Researcher: The target is a BON domain-containing protein from Hyphomicrobiales, and the binder is a nanobody. What kind of surface does the nanobody cover?

Modeller: A mixed one. Its centre is greasy: a helix offering small alanines and large aromatic side chains, running into a loop with more hydrophobic residues. Around that lie charged groups, an exposed strand and a separate loop with an acidic residue. A binder there needs both hydrophobic surface and well-placed polar groups. Everything we discuss, structures and outcomes alike, is computed; nobody has measured this binding.

Researcher: Here are the starting sequences, with residues counted straight along each chain, not by an antibody numbering scheme.

Target: MAWWIPGSRDVINGIAVTPPEQDAPILVEEAVRLALEKDPLVDAAQVRVGVRRRVVRLTGWTKTEAIRAAAEADAWFVFSVDDVINEIEVGS

Starting nanobody: QVQLVESGGGLVQAGGSLRLACIASGRTFGILAMAWFRQAPGKEREFVAAILTVSGYTYYGESVKGRFTISRDNAKNTVYLQMNRLKPEDTAVYFCAALATESGYSSTRRSKRFWGQGTQVTVSS

Predicted structure:
């Protein structure tokens, strides 16, 4: 689970200095996307991820509230995420 | 407001076991997940394990998969981390985290991640 250890400095940056990429939205977005793609509960193709600073916005659609909650939890597994705004719609 | 208190850390020989506990108190309704992270000296805090409140589904970091087990006691608002076959590289401060909603279990919601104070685990060779 590489994304489950996204802050591993041995893997991500290789240098133990203050890496500005921890605040970079694209790196956070990729980590969250990987978490969603690896979660068997979530169809990652139906969830969109937007990131500004360290705030993640989730949009799209899930079949159940339980799947919506799993997608939100996946974003929170990324340590560099400070806030999640969950706007996923739950369908029938 | 969620408050988290960890316990069970300590010094253990390589190959040994420890069981961490985390008790959630305060406004505990709306907790969606509880998790463990760890932080070794000079490293960033990293994900260890998580459990979803409703489904009970569990997630594990690759380095601990098969060795650690997360579980939850809903009656006591307590999550546990059973750590087996410990290695020196498991040495870290282990932090409990809870993901909780601000307005309950509704579709349009904000949530926050709450942290405990951490408990030290030291694995000697």
């Amino acid at each position: 689970m590489a994304w489950w250890i996204p802050g591993s400095r041995d893997v991500i940056n290789g240098i133990a200095v203050t890496p500005p990429e921890q605040d970079a939205p694209i790196l956070v977005e990729e980590a969250v996307r990987l978490a969603l793609e690896k979660d068997p509960l979530v169809d990652a193709a139906q969830v969109r991820v937007g990131v500004r600073r360290r705030v993640v916005r989730l949009t799209g659609w899930t079949k159940t509230e339980a799947i919506r909650a799993a997608a939100e939890a996946d974003a929170w597994f990324v340590f560099s995420v400070d806030d999640v705004i969950n706007e996923i719609e739950v369908g029938s | 407001q969620v408050q988290l208190v960890e316990s069970g850390g300590g010094l253990v020989q390589a190959g040994g076991s420890l069981r961490l506990a985390c008790i959630a108190s305060g406004r505990t309704f709306g907790i969606l997940a509880m998790a463990w992270f760890r932080q070794a000296p000079g490293k960033e805090r990293e994900f260890v394990a998580a459990i979803l409140t409703v489904s009970g589904y569990t997630y594990y970091g690759e380095s601990v998969k098969g060795r650690f087990t997360i579980s939850r006691d809903n009656a006591k608002n307590t999550v546990y981390l059973q750590m087996n076959r410990l290695k020196p590289e498991d040495t870290a401060v282990y932090f409990c985290a809870a993901l909780a909603t601000e307005s309950g279990y509704s579709s349009t919601r904000r949530s926050k991640r709450f942290w405990g104070q951490g408990t030290q685990v030291t694995v000697s060779s």

How does the starting design sit on that surface?

Modeller: In the model, the binder's framework residues Phe37 and Phe47 lie against the target's Phe77, while Phe37, Arg45 and Trp115 touch its Phe79. From CDR2, Leu52 meets the target's Ala70, Tyr57 covers Pro40 and Leu41, and Tyr59 hydrogen-bonds to Asp39. CDR3 supplies the rest: Leu99 against Ala73 and Trp76, Arg110 in a salt bridge with Asp83, and Arg113 hydrogen-bonding to the target's backbone around Trp76 to Val81.

Researcher: Take Leu99 in CDR3 first, facing the target's Ala73 and Trp76. Is it correct to say that L99I outperforms the starting design in binding the target?

Modeller: Correct; it is predicted to outperform it by a large margin, and it becomes the best design so far. Leu99 touches both Ala73 and Trp76, whereas Ile99 keeps only Trp76, and the whole pose shifts. Isoleucine is as greasy as leucine but branches nearer the backbone, so a better fit of shape is a reasonable inference. The contact list alone doesn't explain so large a gain.

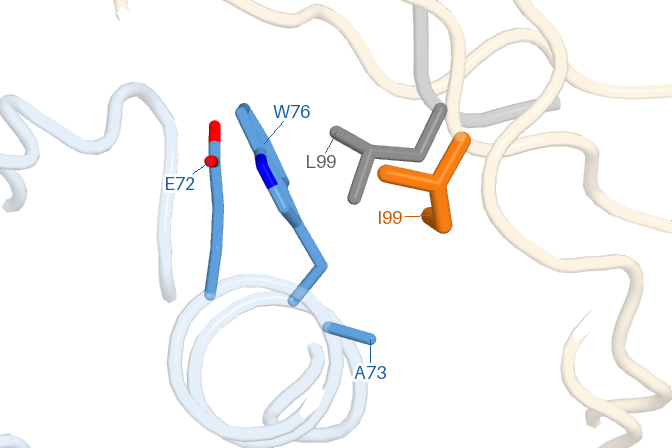
L99I in close-up, with the old side chain in gray, the new one in orange and the target's Glu72, Ala73 and Trp76 in blue. Here and below, any dashes link polar atoms that lie close in one sampled model; the text goes by what most predictions agree on, which may be fewer bonds.

Researcher: Next is Arg113, near the end of CDR3. Is the R113N variant predicted to bind the target more strongly?

Modeller: No, it is predicted to bind far more weakly, so the Ile99 design stays in front. Arg113's side chain hydrogen-bonds to the backbone of the target's Trp76, Val78, Phe79 and Val81, and also lies against Trp76 and Phe79. With Asn113 the model finds no dependable placement, so there are no new contacts to read. Asparagine is polar but much shorter and uncharged, and probably cannot replace that network.

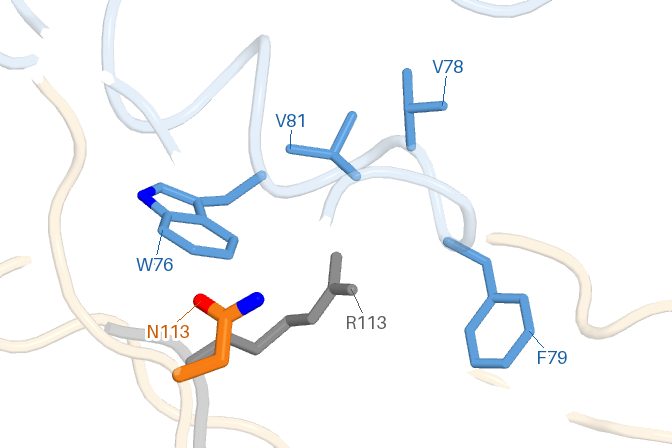
R113N in close-up, the variant laid onto the earlier design's pose, with the target's Trp76, Val78, Phe79 and Val81.

Researcher: In CDR2, Leu52 rests on the target's Ala70. Does L52Y favour binding or disfavour it?

Modeller: Neither, it seems; the prediction is about level, and Leu52 stays. Tyr52 gains a good deal: hydrogen bonds to the target's Asp39 and Asp74, and contact with Asp39, Leu41, Ala70 and Phe77. But the pose shifts, and the binder's Tyr59 loses its own hydrogen bond to Asp39, moving onto Lys38. The likely reading is a trade, with one tyrosine taking over the other's partner.

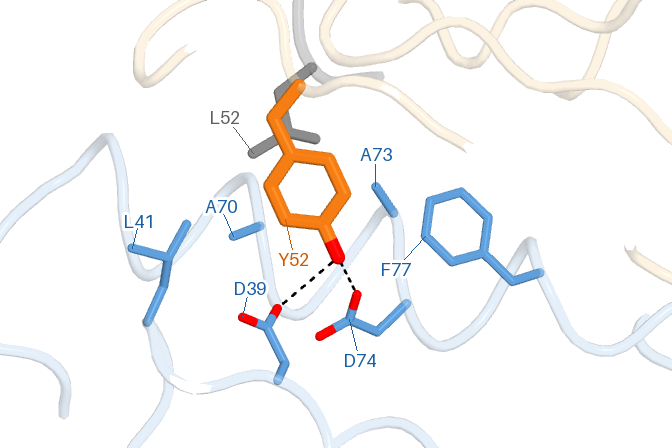
L52Y in close-up, with the target's Asp39, Leu41, Ala70, Ala73, Asp74 and Phe77.

Researcher: Back to Arg113, this time with a small polar side chain. Is it correct to say that R113S outperforms the best design so far?

Modeller: Incorrect; it is predicted to underperform badly, and Arg113 is kept. Again the model cannot settle the binder on the target, so the arginine's hydrogen bonds to the backbone from Trp76 to Val81 have no visible successor. Serine can hydrogen-bond, but it is probably too short to serve so many partners.

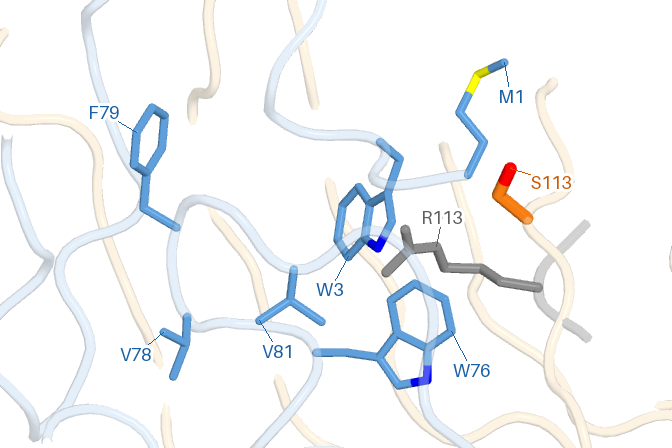
R113S in close-up, with the target's Trp76, Val78, Phe79 and Val81, and Met1 and Trp3 also drawn.

Researcher: Now two changes together: Y57M in CDR2, over the target's Pro40 and Leu41, and R113Y in CDR3. Is the pair predicted to bind more strongly?

Modeller: No, much more weakly, and neither change is carried forward. Met57 leaves Pro40 and Leu41 for Asp39. Tyr113 still touches Trp76 but makes none of the arginine's hydrogen bonds. The pose shifts too, and the binder's Phe37 and Arg45 lose their contacts with Phe77 and Phe79. Losing the arginine's polar network is a plausible cause, though the pair doesn't separate the two changes.

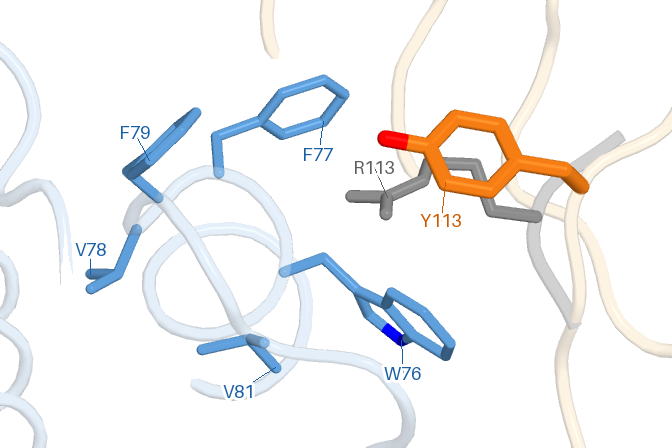
R113Y in close-up, with the target's Trp76, Phe77, Val78, Phe79 and Val81.

Researcher: The same two positions again, with Y57R and R113H. Do they favour binding or disfavour it?

Modeller: Together they disfavour it strongly, by prediction, and the best design so far is unchanged. Arg57 makes only slight contact with the target's Lys38 and Asp39, giving up Leu41 and Pro40. His113 stays against Trp76 without the hydrogen bonds to the backbone, and the binder adopts a different pose. Putting a positive charge beside Lys38 may not help either, but the blame cannot be divided.

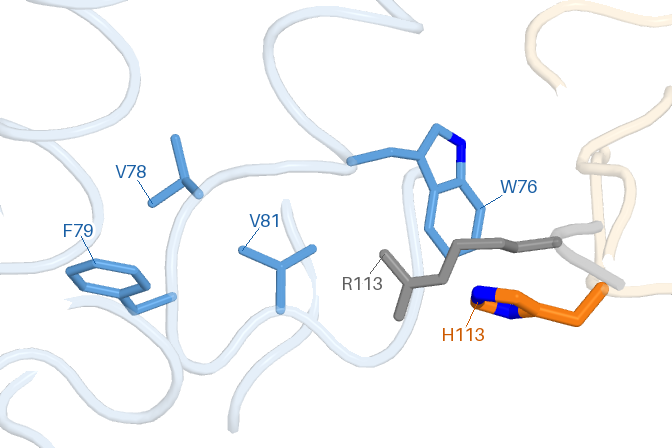
R113H in close-up, with the target's Trp76, Val78, Phe79 and Val81.

Researcher: Further along CDR3, Arg109 lies near the target's Arg68, Val84 and Asn86, and Lys112 near Trp76, both with only light contact. Is it correct to say that R109D with K112L outperforms the best design so far?

Modeller: Incorrect; the pair is predicted to do far worse, and both original residues stay. No reliable placement emerges for the variant, so neither Asp109 nor Leu112 has contacts to interpret. The old contacts were slight, and they don't explain so large a loss. Nor can we say which change matters more.

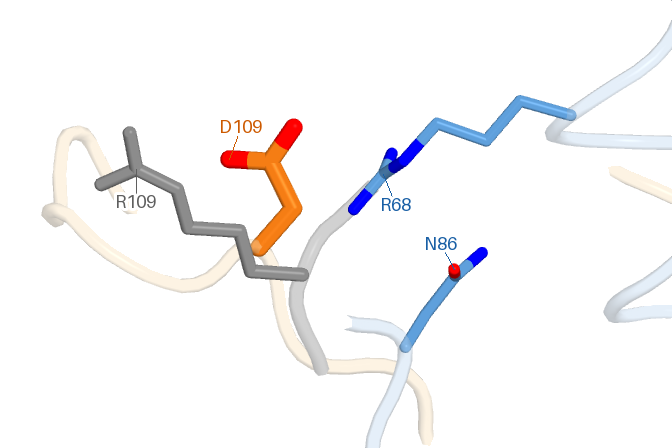
R109D in close-up, the variant laid onto the earlier design's pose, with the target's Arg68 and Asn86.

Researcher: Then Arg109 alone, with a small polar replacement. Is the R109T variant predicted to bind more strongly?

Modeller: Yes, it is predicted to bind more strongly, a plain gain, so Thr109 joins Ile99 in the best design so far. Where Arg109 only grazed the target, Thr109 hydrogen-bonds to Arg68 and pairs backbone to backbone with Asn86. Nearby, the binder's Ser111 gains a backbone pairing with Val84. Arginine beside the target's own arginine sets like charges together; an uncharged, compact threonine probably suits the spot better.

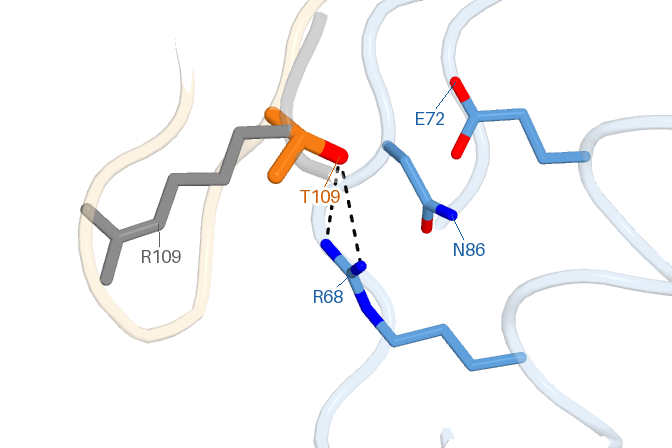
R109T in close-up, with the target's Arg68, Glu72 and Asn86.

Researcher: Another pair: L32I in CDR1, near the target's Glu72 and Ala73, and Y59H in CDR2, by Asp39 and Phe77. Do they favour binding or disfavour it?

Modeller: Neither, it seems; the pair is predicted to come out about even, so Leu32 and Tyr59 remain. Ile32 has looser contact than Leu32. His59 still lies on Asp39 and Phe77 but loses the hydrogen bond to Asp39, and Thr109 loses its bonds to Arg68 and Asn86. Against that, the binder's Glu62 gains a salt bridge with Lys38, and Ala33 and Ala35 reach Phe77. These gains may offset the losses, but the two changes cannot be judged separately.

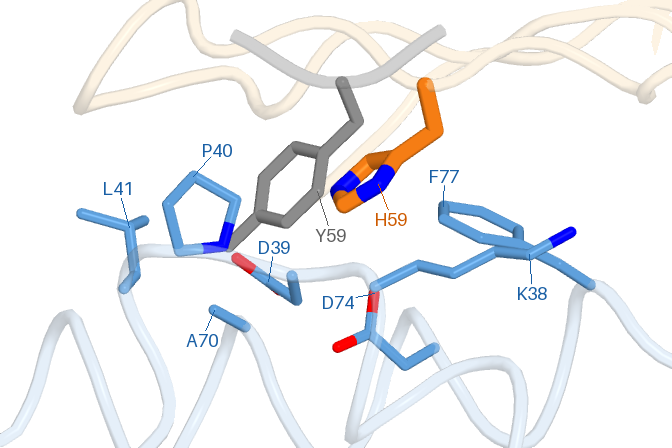
Y59H in close-up, with the target's Lys38, Asp39, Pro40, Leu41, Ala70, Asp74 and Phe77.

Researcher: Two CDR3 residues that have no steady contact with the target: A100L and G104S, made together. Is it correct to say that this variant outperforms the best design so far?

Modeller: Correct; it is predicted to be plainly better, and both Leu100 and Ser104 are carried forward. Yet neither new residue has steady contact with the target. The only recorded shift is Leu32 moving from Ala73 to Ala69, which doesn't explain the gain. An effect within the binder, perhaps on the loop's shape, is possible but unproven, and neither change can claim the credit.

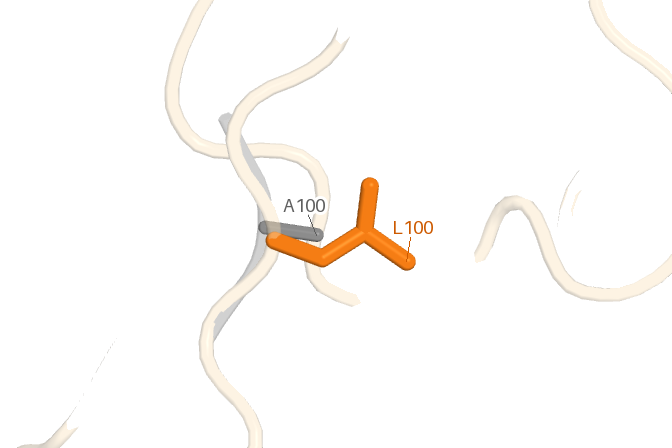
A100L in close-up, with no target residue near enough to be drawn.

Researcher: Now L52W, over the target's Ala70, together with I99L, over Trp76. Is this pair predicted to bind more strongly?

Modeller: No, far more weakly, so Leu52 and Ile99 stay. The model gives no trustworthy placement for this variant, and therefore no contacts for Trp52 or Leu99. Tryptophan is much bulkier than leucine and might crowd that place, but this pair cannot show whether it does.

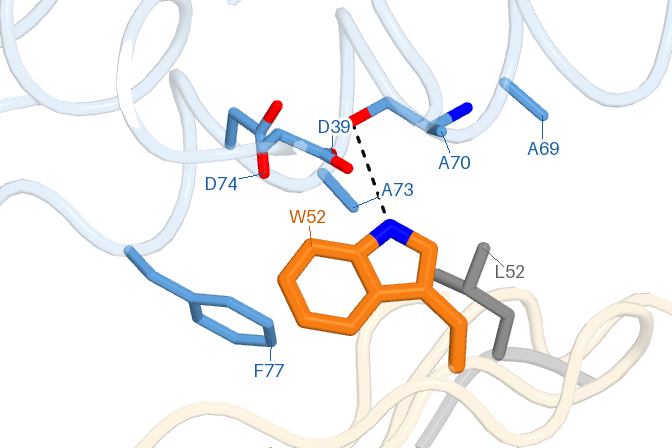
L52W in close-up, with the target's Asp39, Ala69, Ala70, Ala73, Asp74 and Phe77.

Researcher: Then I99L by itself. Does it favour binding or disfavour it?

Modeller: It disfavours it, with a large predicted loss, and Ile99 is retained. Leu99 touches Ala73 as well as Trp76, so it has more listed contact than Ile99 and still fares worse. That matches the opening round in reverse: the side chain's shape seems to count more than the number of neighbours. It also means this change alone could account for much of the previous pair's loss.

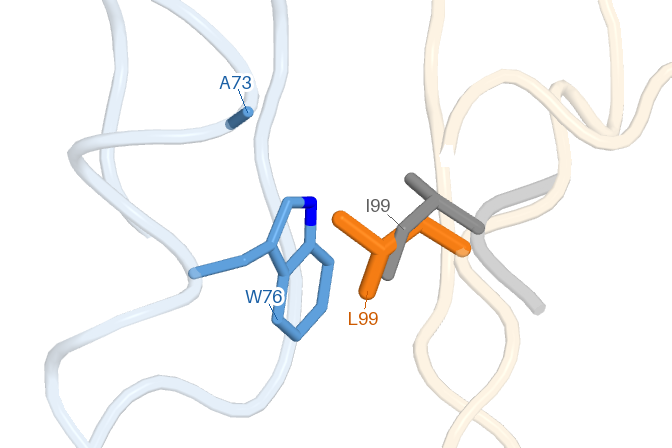
I99L in close-up, with the target's Ala73 and Trp76.

Researcher: Leu52 again, with a shorter hydrophobic side chain. Is it correct to say that L52V outperforms the best design so far?

Modeller: Incorrect; it is predicted to be far worse, and Leu52 is kept. Leu52 lies on the target's Ala70, while Val52 has no steady contact with the target at all. The likely reason is size: valine is greasy but smaller. The salt bridge between the binder's Lys112 and the target's Asp83 disappears as well, which may add to the loss.

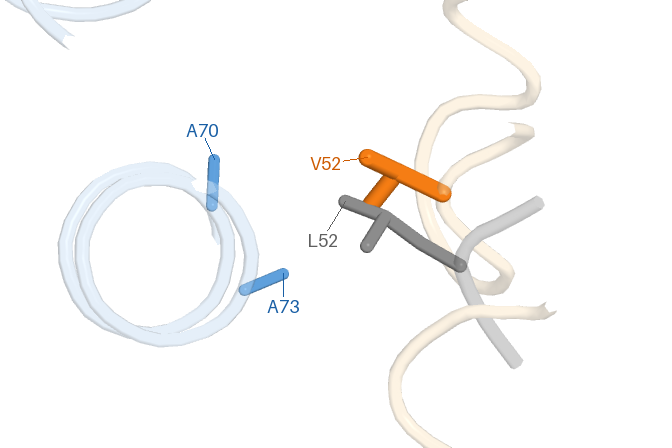
L52V in close-up, with the target's Ala70 and Ala73.

Researcher: Tyr57 now touches the target's Leu41. Is the Y57F variant, which removes only the hydroxyl, predicted to bind more strongly?

Modeller: No, it appears comparable in the prediction, and Tyr57 stays. Phe57 lies on both Pro40 and Leu41. The tyrosine has no recorded hydrogen bond to the target here, so its hydroxyl is probably dispensable, and the aromatic ring can do the work.

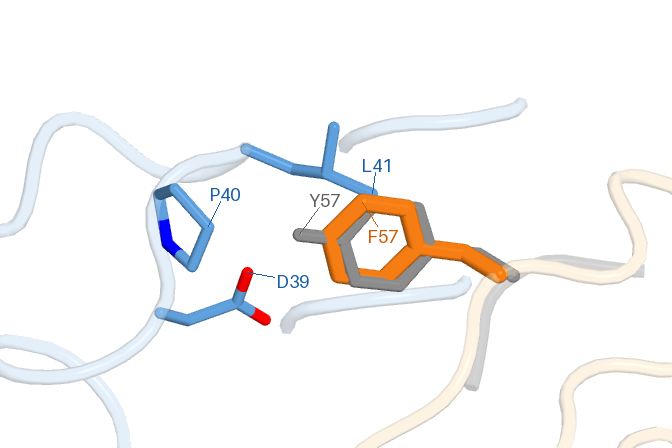
Y57F in close-up, with the target's Asp39, Pro40 and Leu41.

Researcher: L52Y returns, now with S107P in CDR3, where Ser107's backbone hydrogen-bonds to the target's Arg68. Does the pair favour binding or disfavour it?

Modeller: It disfavours it, a plain predicted loss, so neither change is adopted. Tyr52 again hydrogen-bonds to Asp39 and Asp74 and touches Leu41, Ala70, Ala73 and Phe77. Tyr59 again gives up Asp39, and Leu32 loses Ala69. Pro107 keeps the backbone bond to Arg68, so that contact doesn't explain the drop. Proline's rigidity may disturb the loop, but the pair leaves this open.

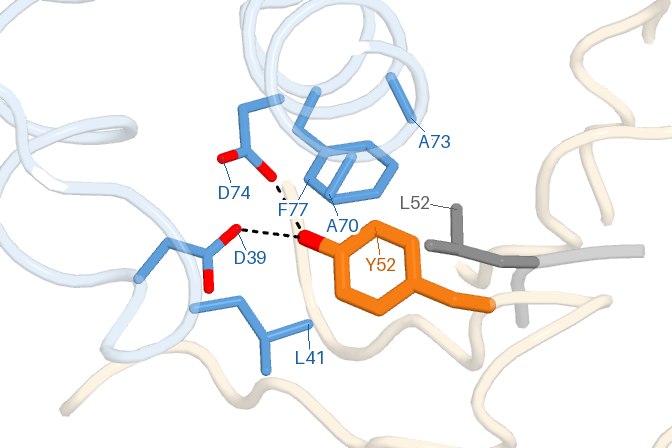
L52Y, from the pair with S107P, in close-up with the target's Asp39, Leu41, Ala70, Ala73, Asp74 and Phe77.

Researcher: What about a long, charged side chain at the same CDR3 position? Is it correct to say that S107R outperforms the best design so far?

Modeller: Incorrect; predicted performance is on par, and Ser107 remains. Arg107 keeps the backbone hydrogen bond to Arg68 and adds a salt bridge with the target's Glu89, opposite charges meeting. That extra contact seems to bring little net benefit, perhaps because it is offset by the cost of taking charged groups out of water.

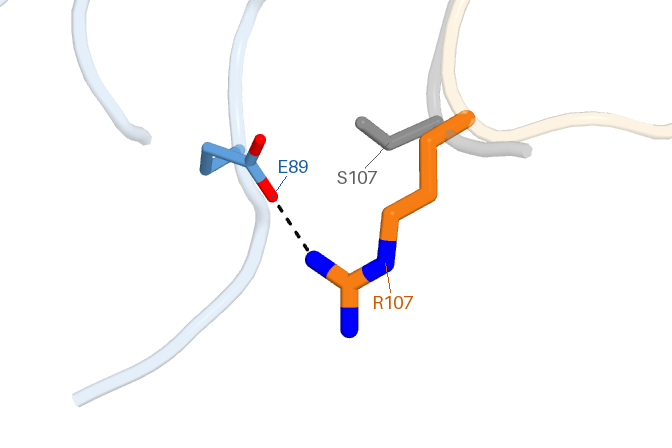
S107R in close-up, with the target's Glu89.

Researcher: Y57L and R113V come together next, putting two hydrophobic side chains near Leu41 and Trp76. Is the pair predicted to bind more strongly?

Modeller: No, far more weakly, and the best design so far is unchanged. Leu57 moves from Leu41 to Asp39. Val113 touches Trp76 but cannot make the arginine's side-chain hydrogen bonds. The pose shifts, and Phe37 and Arg45 again lose Phe77 and Phe79, although Leu52 gains Ala73 and Phe77. The missing polar network is a likely factor, with the share of each change unresolved.

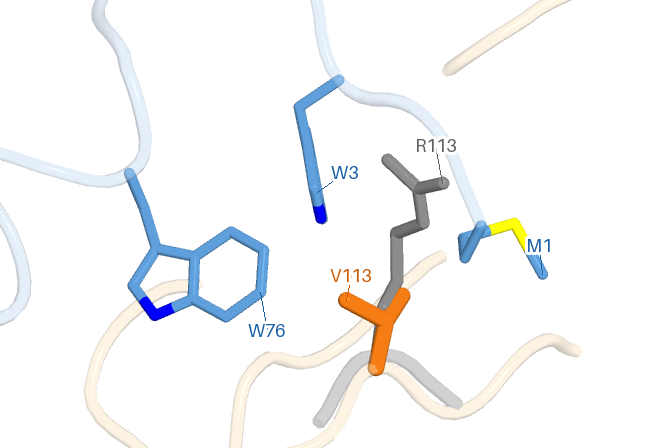
R113V in close-up, the old binder laid onto the new pose, with the target's Met1, Trp3 and Trp76.

Researcher: And Tyr59, which hydrogen-bonds to the target's Asp39 and lies on Phe77? Does Y59F favour binding or disfavour it?

Modeller: It disfavours it, a plain predicted loss, and Tyr59 stays. Phe59 still lies on Asp39 and Phe77, but without a hydroxyl it cannot hydrogen-bond to Asp39. That probably contributes. It isn't the whole story, because His59 also lost this bond and came out level, though alongside L32I. Here Leu32 also loses Ala69, and Tyr57 loses Leu41.

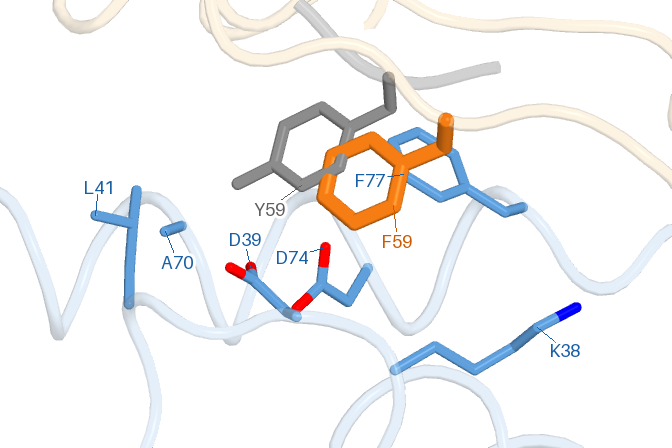
Y59F in close-up, with the target's Lys38, Asp39, Leu41, Ala70, Asp74 and Phe77.

Researcher: Which design stands as the overall best?

Modeller: The one carrying L99I, R109T, A100L and G104S, predicted to be far better than the start.

Best nanobody: QVQLVESGGGLVQAGGSLRLACIASGRTFGILAMAWFRQAPGKEREFVAAILTVSGYTYYGESVKGRFTISRDNAKNTVYLQMNRLKPEDTAVYFCAAILTESSYSSTTRSKRFWGQGTQVTVSS

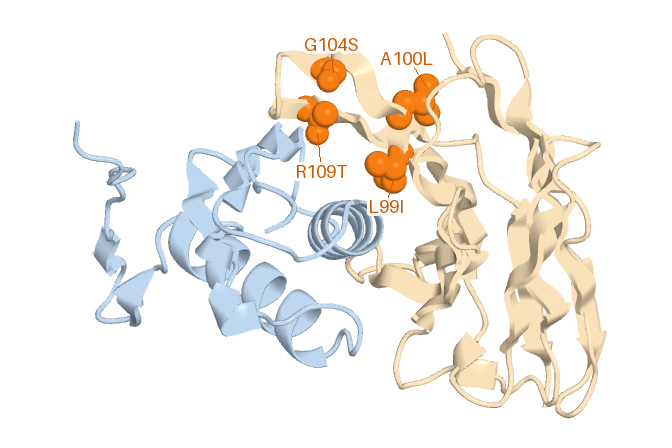
The whole complex, target in pale blue and binder in pale orange, with the side chains that differ from the start as orange spheres.

Researcher: So what does this target want from a binder?

Modeller: The predictions favor a long, positively charged arginine at 113, reaching the target's backbone from Trp76 to Val81. Asparagine and serine each fail there alone; tyrosine, histidine and valine fail in company with changes at 57. At 99, they favor isoleucine over leucine against Trp76, in both directions of the swap.

At 52, leucine suits Ala70; valine looks too small, tyrosine offers no gain, and tryptophan remains unjudged because it came with I99L. At 57, an aromatic ring over Leu41 is enough, with or without the hydroxyl. At 59, tyrosine is preferred to phenylalanine, probably in part for its bond to Asp39, while histidine's case stays open.

At 109, beside Arg68, compact threonine beats arginine. At 107, the backbone makes the key contact, and a charged side chain adds nothing clear. Leu100 and Ser104 are worth keeping as a pair, for reasons the contacts don't reveal. Phe37, Arg45, Phe47 and Trp115 cover the target's Phe77 and Phe79; they are never varied here, so keeping them is caution, not a tested lesson.

Above all, avoid trading Arg113 for something shorter or greasier, and don't judge a change by its count of new contacts: Tyr52 and Arg107 both gain partners without a predicted improvement.